The target was hydroxyisourate hydrolase, an enzyme of uric acid breakdown. Its site lay mainly across a set of beta strands, where a small hydrophobic patch was bordered by acidic side chains. The binder was an antibody Fv.

Target sequence: MNAGISIHVVDVATGKVAEGLTVSVERLKDGNRELTCAGQIAANGLFAELADHSEMFEPGQYEVCLDVADFYRAQGIQLPQVPFLDVLVYRFGLDDPQQHYHLPFKLTAWGLSCFRGGA

Starting binder: VH: QVQLVQSGAEVKKPGASVKVSCKASGYTSTKSIINWVRQATGQGLEWMGWMLIGTGSTGYAQKFQGRVTMTRNTSISTAYMELSSLRSEDTAVYYCARAPAETGTGTYLVMGVWGQGTTVTVSS VL: QSVLTQPPSVSAAPGQKVTISCSGSSSNVNLDYAYWYQQLPGTAPKLLIYSVNKRASGIPDRFSGSKSGTSATLGITGLQTGDEADYYCGTQERKNRFNAVFGGGTKLTVL

Folding the sequences together gives this model.
């Protein structure tokens, strides 16, 4: 595993990867939000835009943002008028950008599981 | 003191492509986002898409999906926007723009530093 | 058509105050990310206000921004003849949060 961040997303309701889910990684700095990268989950369940870009990461506070409601609506799932999860935000600290930070997300429209791997 | 300097005016025939360049003069971060915005004569601003310089990641407005390609050459601090299958309604001034330094140059949606514009005329 | 609605024109005398509105459906836009641009004739747009109410560097405090309900507002006090320009609001598109969208523009005339 290269240094930096990797993200994998599985839709628990189907047991399949969340292909097409919109993802961004954003850095929080001085009250502003800088986009580190954005794209969609690929067919292998990974957010490929993160690969080999360790120079994009500095020590700091980051958020992974997942467009969960839009993903499930695209699958034809009926959601409440105010969805329980809309854009899901996972905030974490990156202290040593030479380490690998793997974030394995398991999602439903109603919840998530994620904790750091890759150390 | 970053300035965005764009390539010169272009005249094209329908069906052709155009590639507009946007060079940052002075230092720019690989974390910068470059936006492209166009404006037809007497019309409003129209956002076309963004590109993250460091990764080459892009997002395009729905209207231009399939016709626009944004690329960069980081060794010469230059971003490119290519628009294909040109029509007369693509006649416009094309701008590149970046977030201002005070928000961080990777802040999306904010366009504080603008190029001078590139006029593209599509006529038969 | 733009999903953001601005009045096509406004006018006021030198020294007076003017406001320019920008409205859109919350299903189409996110006005928590409202921006304002000034475009003088023959020039590129210039950022005035970002994030609803924050002035860009070098913008005098007679320019202000606010939001209420489904509308964002640019306020300009102490009008000067040099303020004659087109003014555009911009915001985040709801369906794709990385996409910007602009209003149709407002022509300000200083009489």
């Amino acid at each position: 595993m290269n240094a930096g961040i990797s993200i994998h997303v599985v839709d628990v309701a189907t047991g399949k990867v969340a292909e097409g889910l919109t993802v961004s990684v954003e850095r929080l700095k001085d009250g502003n939000r800088e986009l580190t990268c954005a794209g969609q989950i690929a067919a292998n369940g990974l957010f490929a835009e993160l690969a080999d870009h360790s120079e994009m990461f500095e020590p700091g506070q980051y958020e992974v943002c997942l467009d969960v409601a839009d993903f499930y609506r695209a699958q034809g799932i009926q959601l409440p008028q105010v969805p329980f999860l809309d854009v899901l935000v996972y905030r974490f600290g990156l202290d040593d950008p030479q380490q690998h930070y793997h974030l394995p997300f398991k999602l439903t429209a109603w919840g998530l599981s994620c904790f750091r791997g890759g150390a | 003191q970053v300035q965005l300097v764009q390539s010169g005016a272009e005249v094209k025939k329908p069906g052709a492509s155009v590639k507009v360049s946007c060079k940052a003069s002075g230092y720019t971060s690989t974390k910068s986002i470059i936006n492209w915005v166009r404006q037809a004569t007497g019309q409003g601003l129209e956002w076309m898409g963004w590109m993250l310089i460091g990764t080459g990641s892009t997002g395009y407005a729905q209207k231009f999906q399939g016709r626009v390609t944004m690329t960069r050459n980081t060794s010469i601090s230059t971003a490119y926007m290519e628009l294909s299958s040109l029509r007369s309604e693509d006649t416009a001034v094309y701008y590149c723009a970046r977030a201002p330094a005070e928000t961080g140059t990777g802040t999306y949606l904010v366009m504080g530093v603008w190029g001078q514009g590139t006029t593209v005329t599509v006529s038969s | 058509q733009s999903v953001l609605t601005q009045p096509p024109s406004v006018s006021a005398a030198p020294g007076q105050k003017v406001t320019i509105s920008c409205s859109g459906s919350s299903s189409n836009v996110n006005l928590d990310y409202a921006y304002w641009y000034q475009q003088l004739p023959g020039t590129a747009p210039k950022l005035l206000i970002y994030s609803v109410n924050k002035r860009a560097s070098g913008i005098p405090d007679r320019f202000s921004g606010s939001k209420s309900g489904t509308s964002a507002t640019l306020g300009i006090t102490g009008l000067q003849t040099g303020d004659e320009a087109d003014y555009y609001c911009g915001t985040q598109e709801r369906k794709n949060r990385f996409n910007a969208v602009f209003g149709g523009g407002t022509k300000l005339t200083v009489l």

Every effect on binding described here, like every structure, came from computation rather than experiment. Residues are numbered sequentially along each chain, not by an antibody scheme. Each design was made from, and compared with, the best one so far, called the parent.

## Design 1: heavy-chain W50M and L52H

The heavy-chain swaps W50M and L52H came together in CDR-H2. The tryptophan had rested on target L35 and A38, and the leucine on target T36. Binding was evaluated for the pair, which was predicted to hurt it greatly. The variant could not be placed reliably on the target. Losing a broad ring and making its neighbor more polar may have weakened hydrophobic packing, but neither swap could be blamed alone.

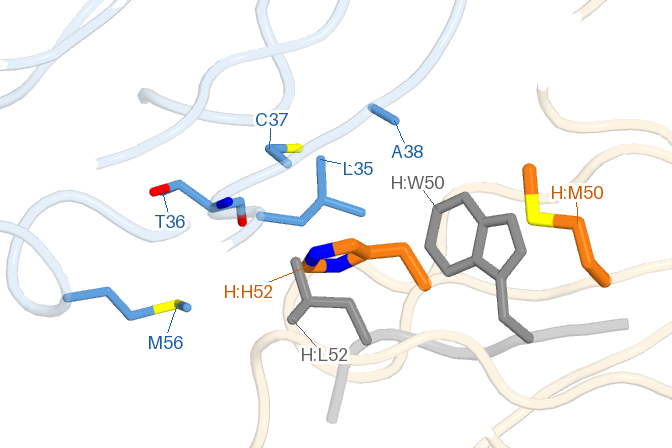
Heavy-chain W50M and L52H, with old side chains in gray, new ones in orange, and target L35, T36, C37, A38 and M56 in blue. Only one of the repeated predictions is pictured each time, with dashes for its possible hydrogen bonds; only those that persist from model to model count as bonds in the text.

## Design 2: light-chain R97S and F98L

Light-chain R97S and F98L changed adjacent residues of CDR-L3. The arginine had formed salt bridges with target E26 and D67, hydrogen-bonded to S24 and lain against D67 and V87. The phenylalanine had covered target S24, L35 and A38. Taken together, the swaps appeared to disfavor predicted binding strongly. No dependable pose emerged, and the loss of the charge, the ring or both could have been responsible.

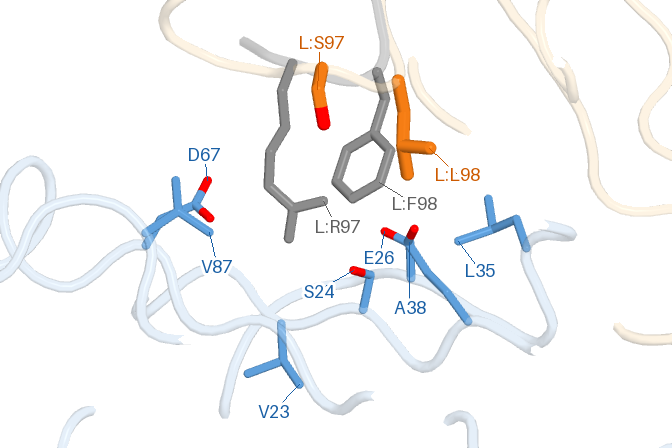
Light-chain R97S and F98L laid onto the parent's pose, near target S24, E26, L35, A38, D67 and V87.

## Design 3: heavy-chain Y108V

Heavy-chain Y108V replaced a CDR-H3 tyrosine that had hydrogen-bonded to target E26 and leaned on E26 and L35. The variant lost predicted affinity, and its position on the target was uncertain. Valine has neither the reach nor the hydroxyl of tyrosine, so it probably could not serve both the leucine and the carboxylate.

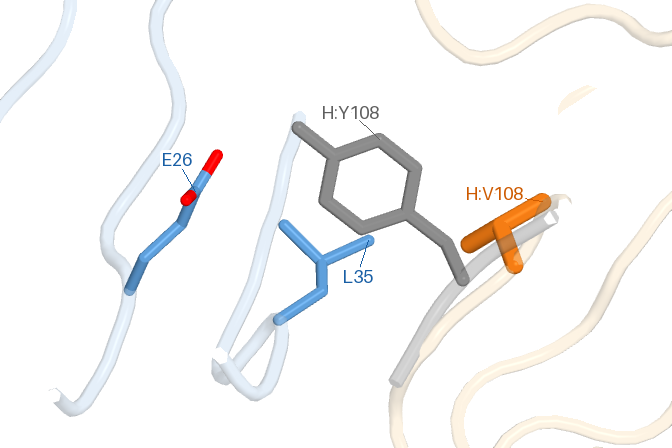
Heavy-chain Y108V beside target E26 and L35.

## Design 4: light-chain R97G

Light-chain R97G removed the side chain that had paired with target E26 and D67 and also reached S24 and V87. Relative to the parent, still the starting binder, it was expected to bind far worse. Although no reliable complex was obtained, the result suggested that this acidic stretch favored a long, positive partner. Glycine may also have loosened the loop.

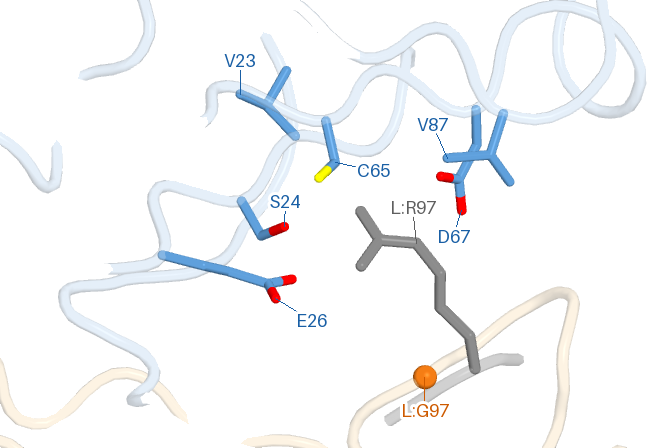
Light-chain R97G laid onto the parent's pose, near target S24, E26, D67 and V87.

## Design 5: heavy-chain G104P

Heavy-chain G104P altered a CDR-H3 glycine that had only grazed target E34. The computed verdict was greatly improved binding, and this design became the parent.

The proline itself merely brushed target G31, N32 and R33, but contacts appeared elsewhere. Heavy-chain A101 formed a backbone-to-backbone hydrogen bond with target L35, heavy-chain E102 settled against target N32, and heavy-chain T55 gained a backbone hydrogen bond to target H53. Proline restricts a backbone that glycine leaves free, so it probably held the loop in a shape suited to pairing with the target strand.

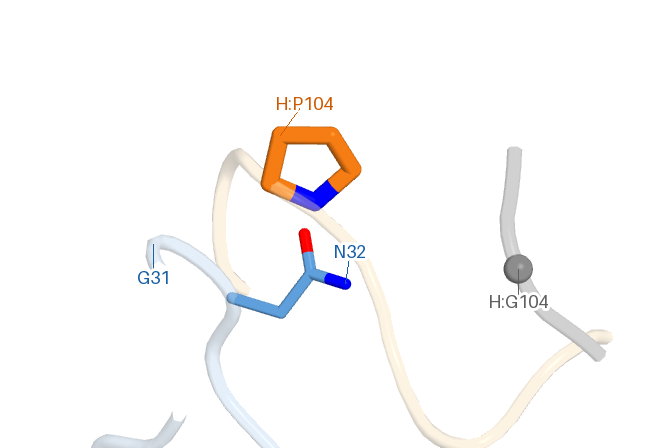
Heavy-chain G104P near target G31 and N32, with the old binder laid onto the new pose.

## Design 6: heavy-chain A101D

Heavy-chain A101D put a carboxylate on the CDR-H3 residue whose backbone now bonded to that of target L35. When binding was evaluated, the swap was predicted to hurt it severely. The aspartate lost that bond and only skimmed target R33, E34 and L35. Heavy-chain L52 and T55 lost contacts with target T36, and new salt bridges elsewhere did not compensate. A larger, charged side chain probably did not fit where the two backbones met.

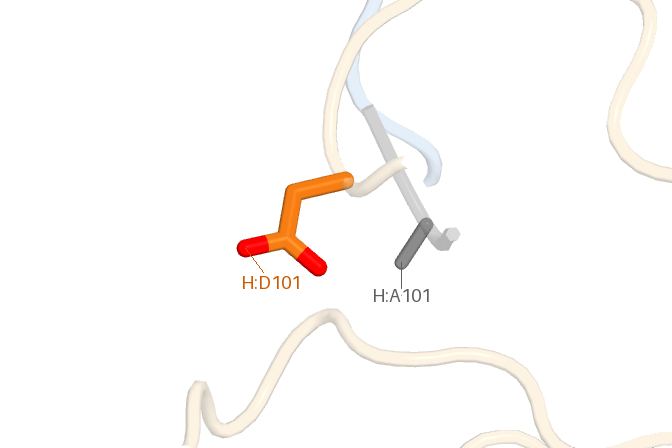
Heavy-chain A101D, with no target residue close enough to be drawn.

## Design 7: light-chain F98M

Light-chain F98M exchanged the ring lying over target T22, S24, L35 and A38 for a flexible chain. Taken on its own, the swap appeared to disfavor modelled binding strongly, and it left no trustworthy pose. Since methionine is also hydrophobic, the flat, rigid shape of phenylalanine seemed to matter on this patch.

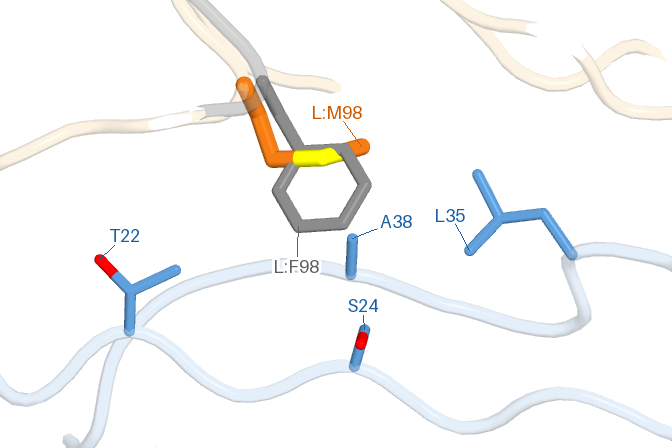
Light-chain F98M laid onto the parent's pose, with target T22, S24, L35 and A38.

## Design 8: heavy-chain T105S and G106Y

Heavy-chain T105S and G106Y changed two lightly engaged CDR-H3 residues. Both had brushed target R33, and the glycine also E26. The variant lost a great deal of predicted affinity, and its placement was unresolved. A bulky tyrosine may have disturbed a loop shape that depended on glycine, though the two swaps were not separated.

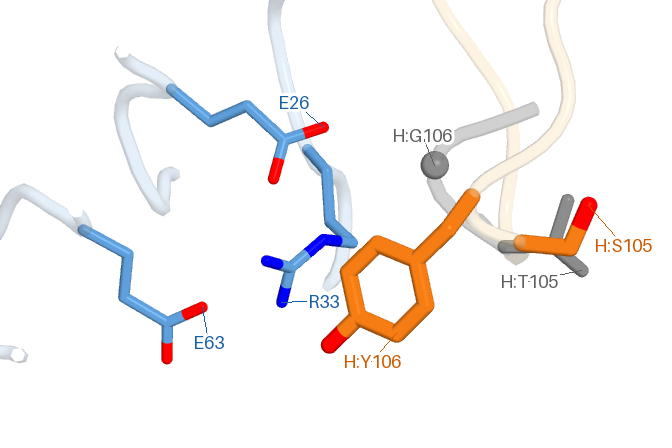
Heavy-chain T105S and G106Y laid onto the parent's pose, near target E26, R33 and E63.

## Design 9: light-chain N28D

Light-chain N28D added a negative charge in CDR-L1, where the asparagine had made no lasting contact with the target. Relative to the parent, it was predicted to bind better, and it was carried forward with heavy-chain G104P. The aspartate made no lasting contact either, so the contacts did not explain the gain.

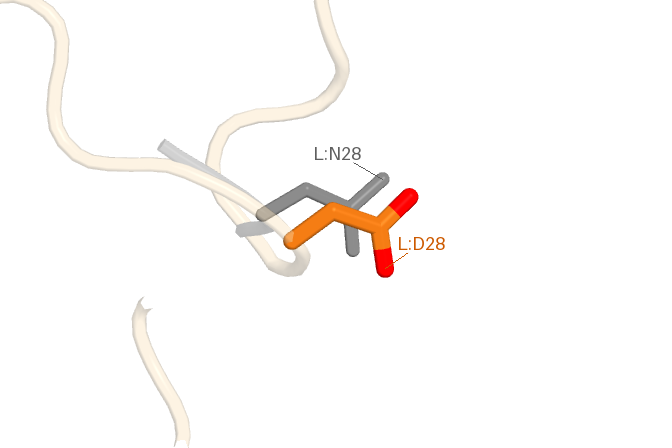
Light-chain N28D, with no target residue near enough to be drawn.

## Design 10: heavy-chain G106F

Heavy-chain G106F placed a ring where glycine had just reached target R33. The computed verdict was sharply reduced binding. Yet the phenylalanine lay against target R33, C65 and V87, and heavy-chain S57 gained a hydrogen bond to target E49. The added contacts did not account for the loss, which may have reflected a need for glycine's small size or backbone freedom.

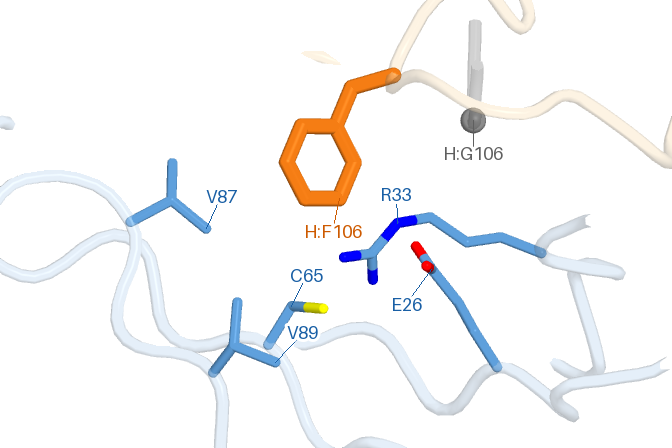
Heavy-chain G106F among target E26, R33, C65, V87 and V89.

## Design 11: heavy-chain E102L

Heavy-chain E102L replaced a CDR-H3 glutamate that had rested on target N32 and E34, close to the negative charge of the latter. Binding was evaluated for the swap, which was predicted neither to help nor to hurt, and the parent stayed. Leucine kept both contacts, while heavy-chain K31 gained a salt bridge with target E34 and heavy-chain S57 engaged target E49. Packing at this position apparently did not depend on charge.

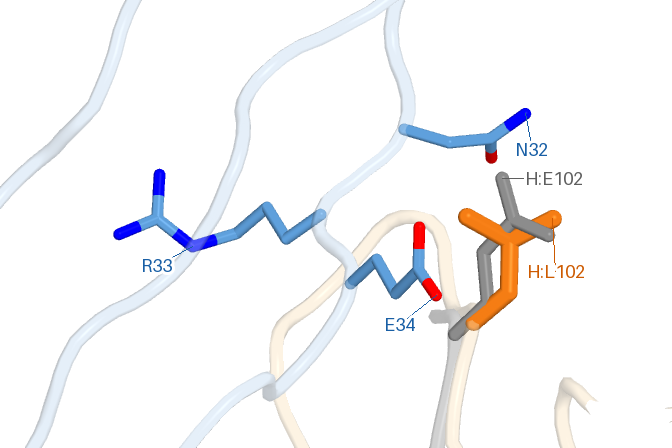
Heavy-chain E102L beside target N32, R33 and E34.

## Design 12: light-chain R97G

Light-chain R97G was made again in the current parent, where the arginine hydrogen-bonded to target S24 and formed a salt bridge with D67. On its own, the swap appeared to disfavor predicted binding heavily, and no pose could be trusted. The gains made elsewhere had evidently not made the arginine dispensable.

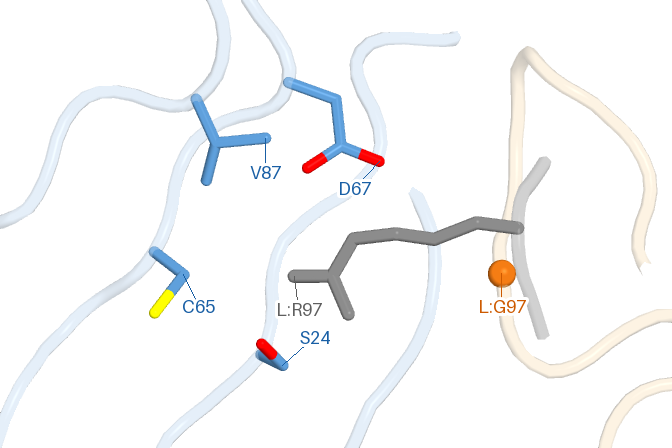
Light-chain R97G laid onto the parent's pose, near target S24, C65, D67 and V87.

## Design 13: light-chain F98L

Light-chain F98L, this time alone, shortened the side chain covering target T22, S24, L35 and A38. The variant suffered a large loss of computed affinity. Leucine only grazed target L35 and A38, the binder shifted, and heavy-chain L52 and T55 lost their hold on target T36. A salt bridge gained between light-chain R97 and target E26 did not offset this. The ring probably helped to seat both chains.

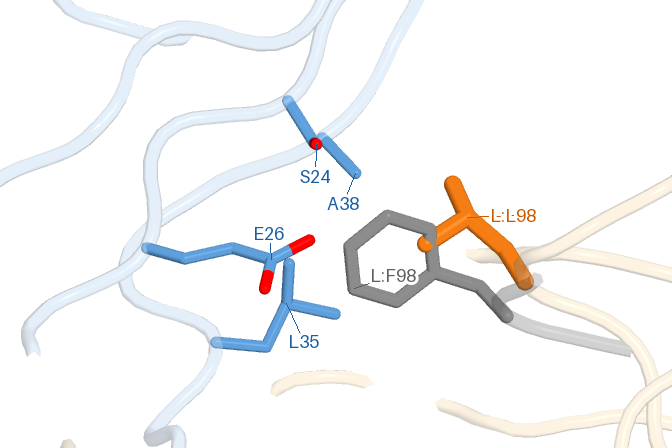
Light-chain F98L near target S24, E26, L35 and A38, with the old binder laid onto the new pose.

## Design 14: heavy-chain T55D and light-chain R94S

Heavy-chain T55D in CDR-H2 was combined with light-chain R94S in CDR-L3. The threonine had hydrogen-bonded to the backbone of target T36 and nestled against T36, H53 and M56. The arginine had touched target D70, near the like charge of target R73. The predicted verdict was much reduced binding.

The aspartate kept only glancing contacts, the serine had no stable ones, and light-chain K95 lost a backbone hydrogen bond to target T22. Aspartate lacks both the methyl group and the hydrogen-bond donor of threonine's side chain, a plausible cost, but either swap could have contributed.

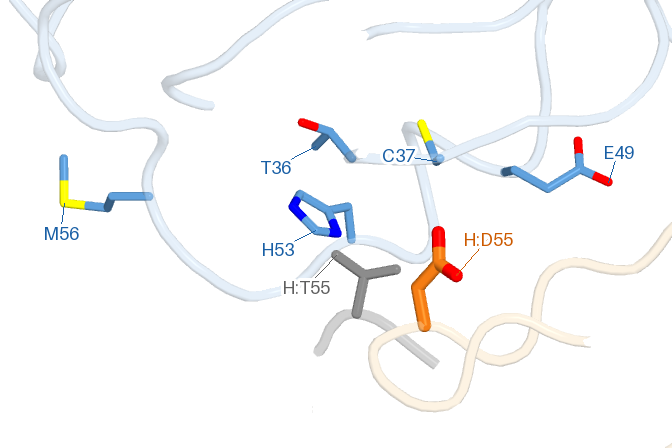
Heavy-chain T55D among target T36, C37, E49, H53 and M56.

## Design 15: heavy-chain A101K

Heavy-chain A101K brought a positive charge to the residue paired with the backbone of target L35. Relative to the parent, it was expected to bind far worse. The lysine made no persistent contact, heavy-chain E102 left target N32, and heavy-chain T103 lost its backbone bond with target R33. With both charges disfavored here, the likely requirement was a small, neutral side chain that let the backbones approach.

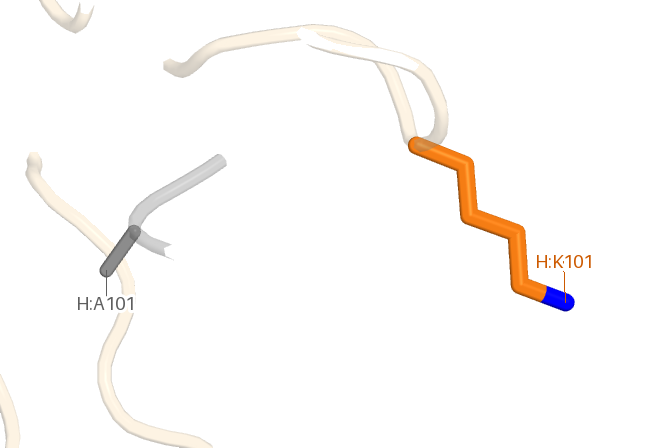
Heavy-chain A101K, with the old binder laid onto the new pose and no target residue close enough to be drawn.

## Design 16: heavy-chain S29F and L52I

Heavy-chain S29F changed a CDR-H1 serine with no stable target contact, and heavy-chain L52I changed the CDR-H2 leucine lying on target L35 and T36. The variant gained predicted affinity and became the parent.

The isoleucine met target L35 and C37, while the phenylalanine found no steady partner on the target. Heavy-chain S57 and T58 gained hydrogen bonds to target E49, though light-chain R97 lost its bond to target S24 and heavy-chain K31 its packing on target E34. Isoleucine's different branching may have reseated CDR-H2, but an indirect effect of the phenylalanine could not be excluded.

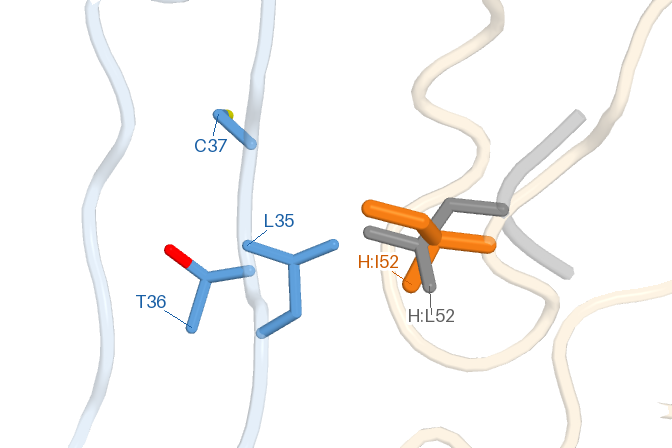
Heavy-chain L52I beside target L35, T36 and C37.

## Design 17: heavy-chain G106W

Heavy-chain G106W put the largest side chain where glycine had lightly touched target E26 and R33. Taken on its own, the swap appeared to disfavor computed binding strongly, and the complex could not be modelled with confidence. As with phenylalanine and tyrosine, the loop probably could not accept a ring and keep its preferred shape.

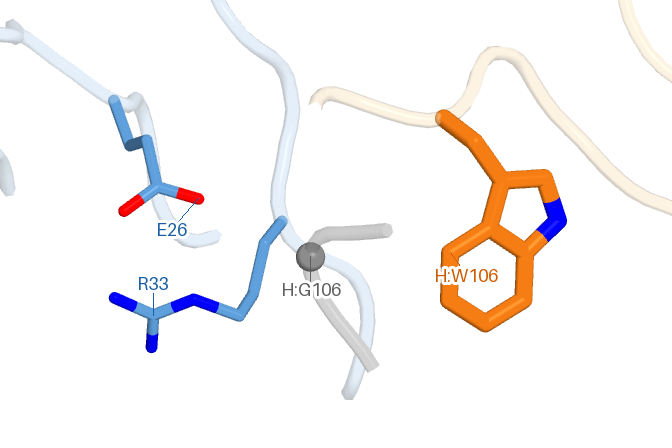
Heavy-chain G106W laid onto the parent's pose, near target E26 and R33.

## What the predictions favored

The best binder was design 16, which carried heavy-chain S29F, L52I and G104P and light-chain N28D. It was predicted to bind far better than the start, with a confidently modelled interface.

Final binder: VH: QVQLVQSGAEVKKPGASVKVSCKASGYTFTKSIINWVRQATGQGLEWMGWMIIGTGSTGYAQKFQGRVTMTRNTSISTAYMELSSLRSEDTAVYYCARAPAETPTGTYLVMGVWGQGTTVTVSS VL: QSVLTQPPSVSAAPGQKVTISCSGSSSDVNLDYAYWYQQLPGTAPKLLIYSVNKRASGIPDRFSGSKSGTSATLGITGLQTGDEADYYCGTQERKNRFNAVFGGGTKLTVL

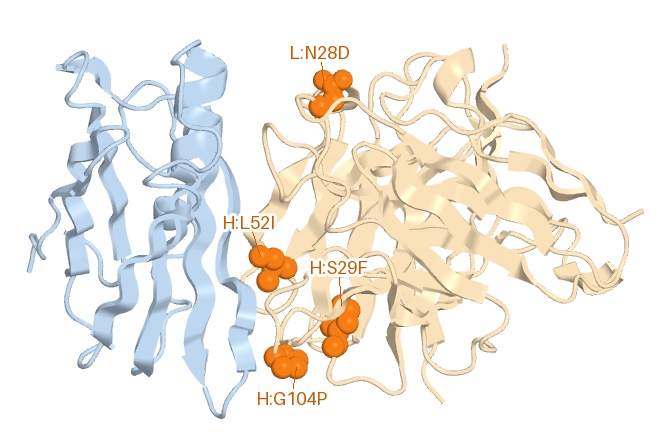
The final complex, with the target in pale blue, the binder in pale orange and the side chains that differ from the start as orange spheres.

The predictions favored aromatic cover for the patch around target L35 and A38. Light-chain F98 could not be replaced by methionine or leucine, nor heavy-chain Y108, which also bonded to target E26, by valine. Beside that patch, they favored the long, positive side chain of light-chain R97 against target D67. In CDR-H2, hydrophobic heavy-chain W50 and I52 and the hydroxyl-bearing T55 extended the interface, although these positions were changed only in paired swaps.

In CDR-H3, the predictions favored a loop able to pair its backbone with target R33 and L35, with a small alanine at heavy-chain 101, proline at 104 and glycine at 106. Heavy-chain 102 accepted either glutamate or leucine. The changes to avoid were charged side chains at heavy-chain 101, aromatic ones at heavy-chain 106, and removal of light-chain R97 or of the rings over the hydrophobic patch.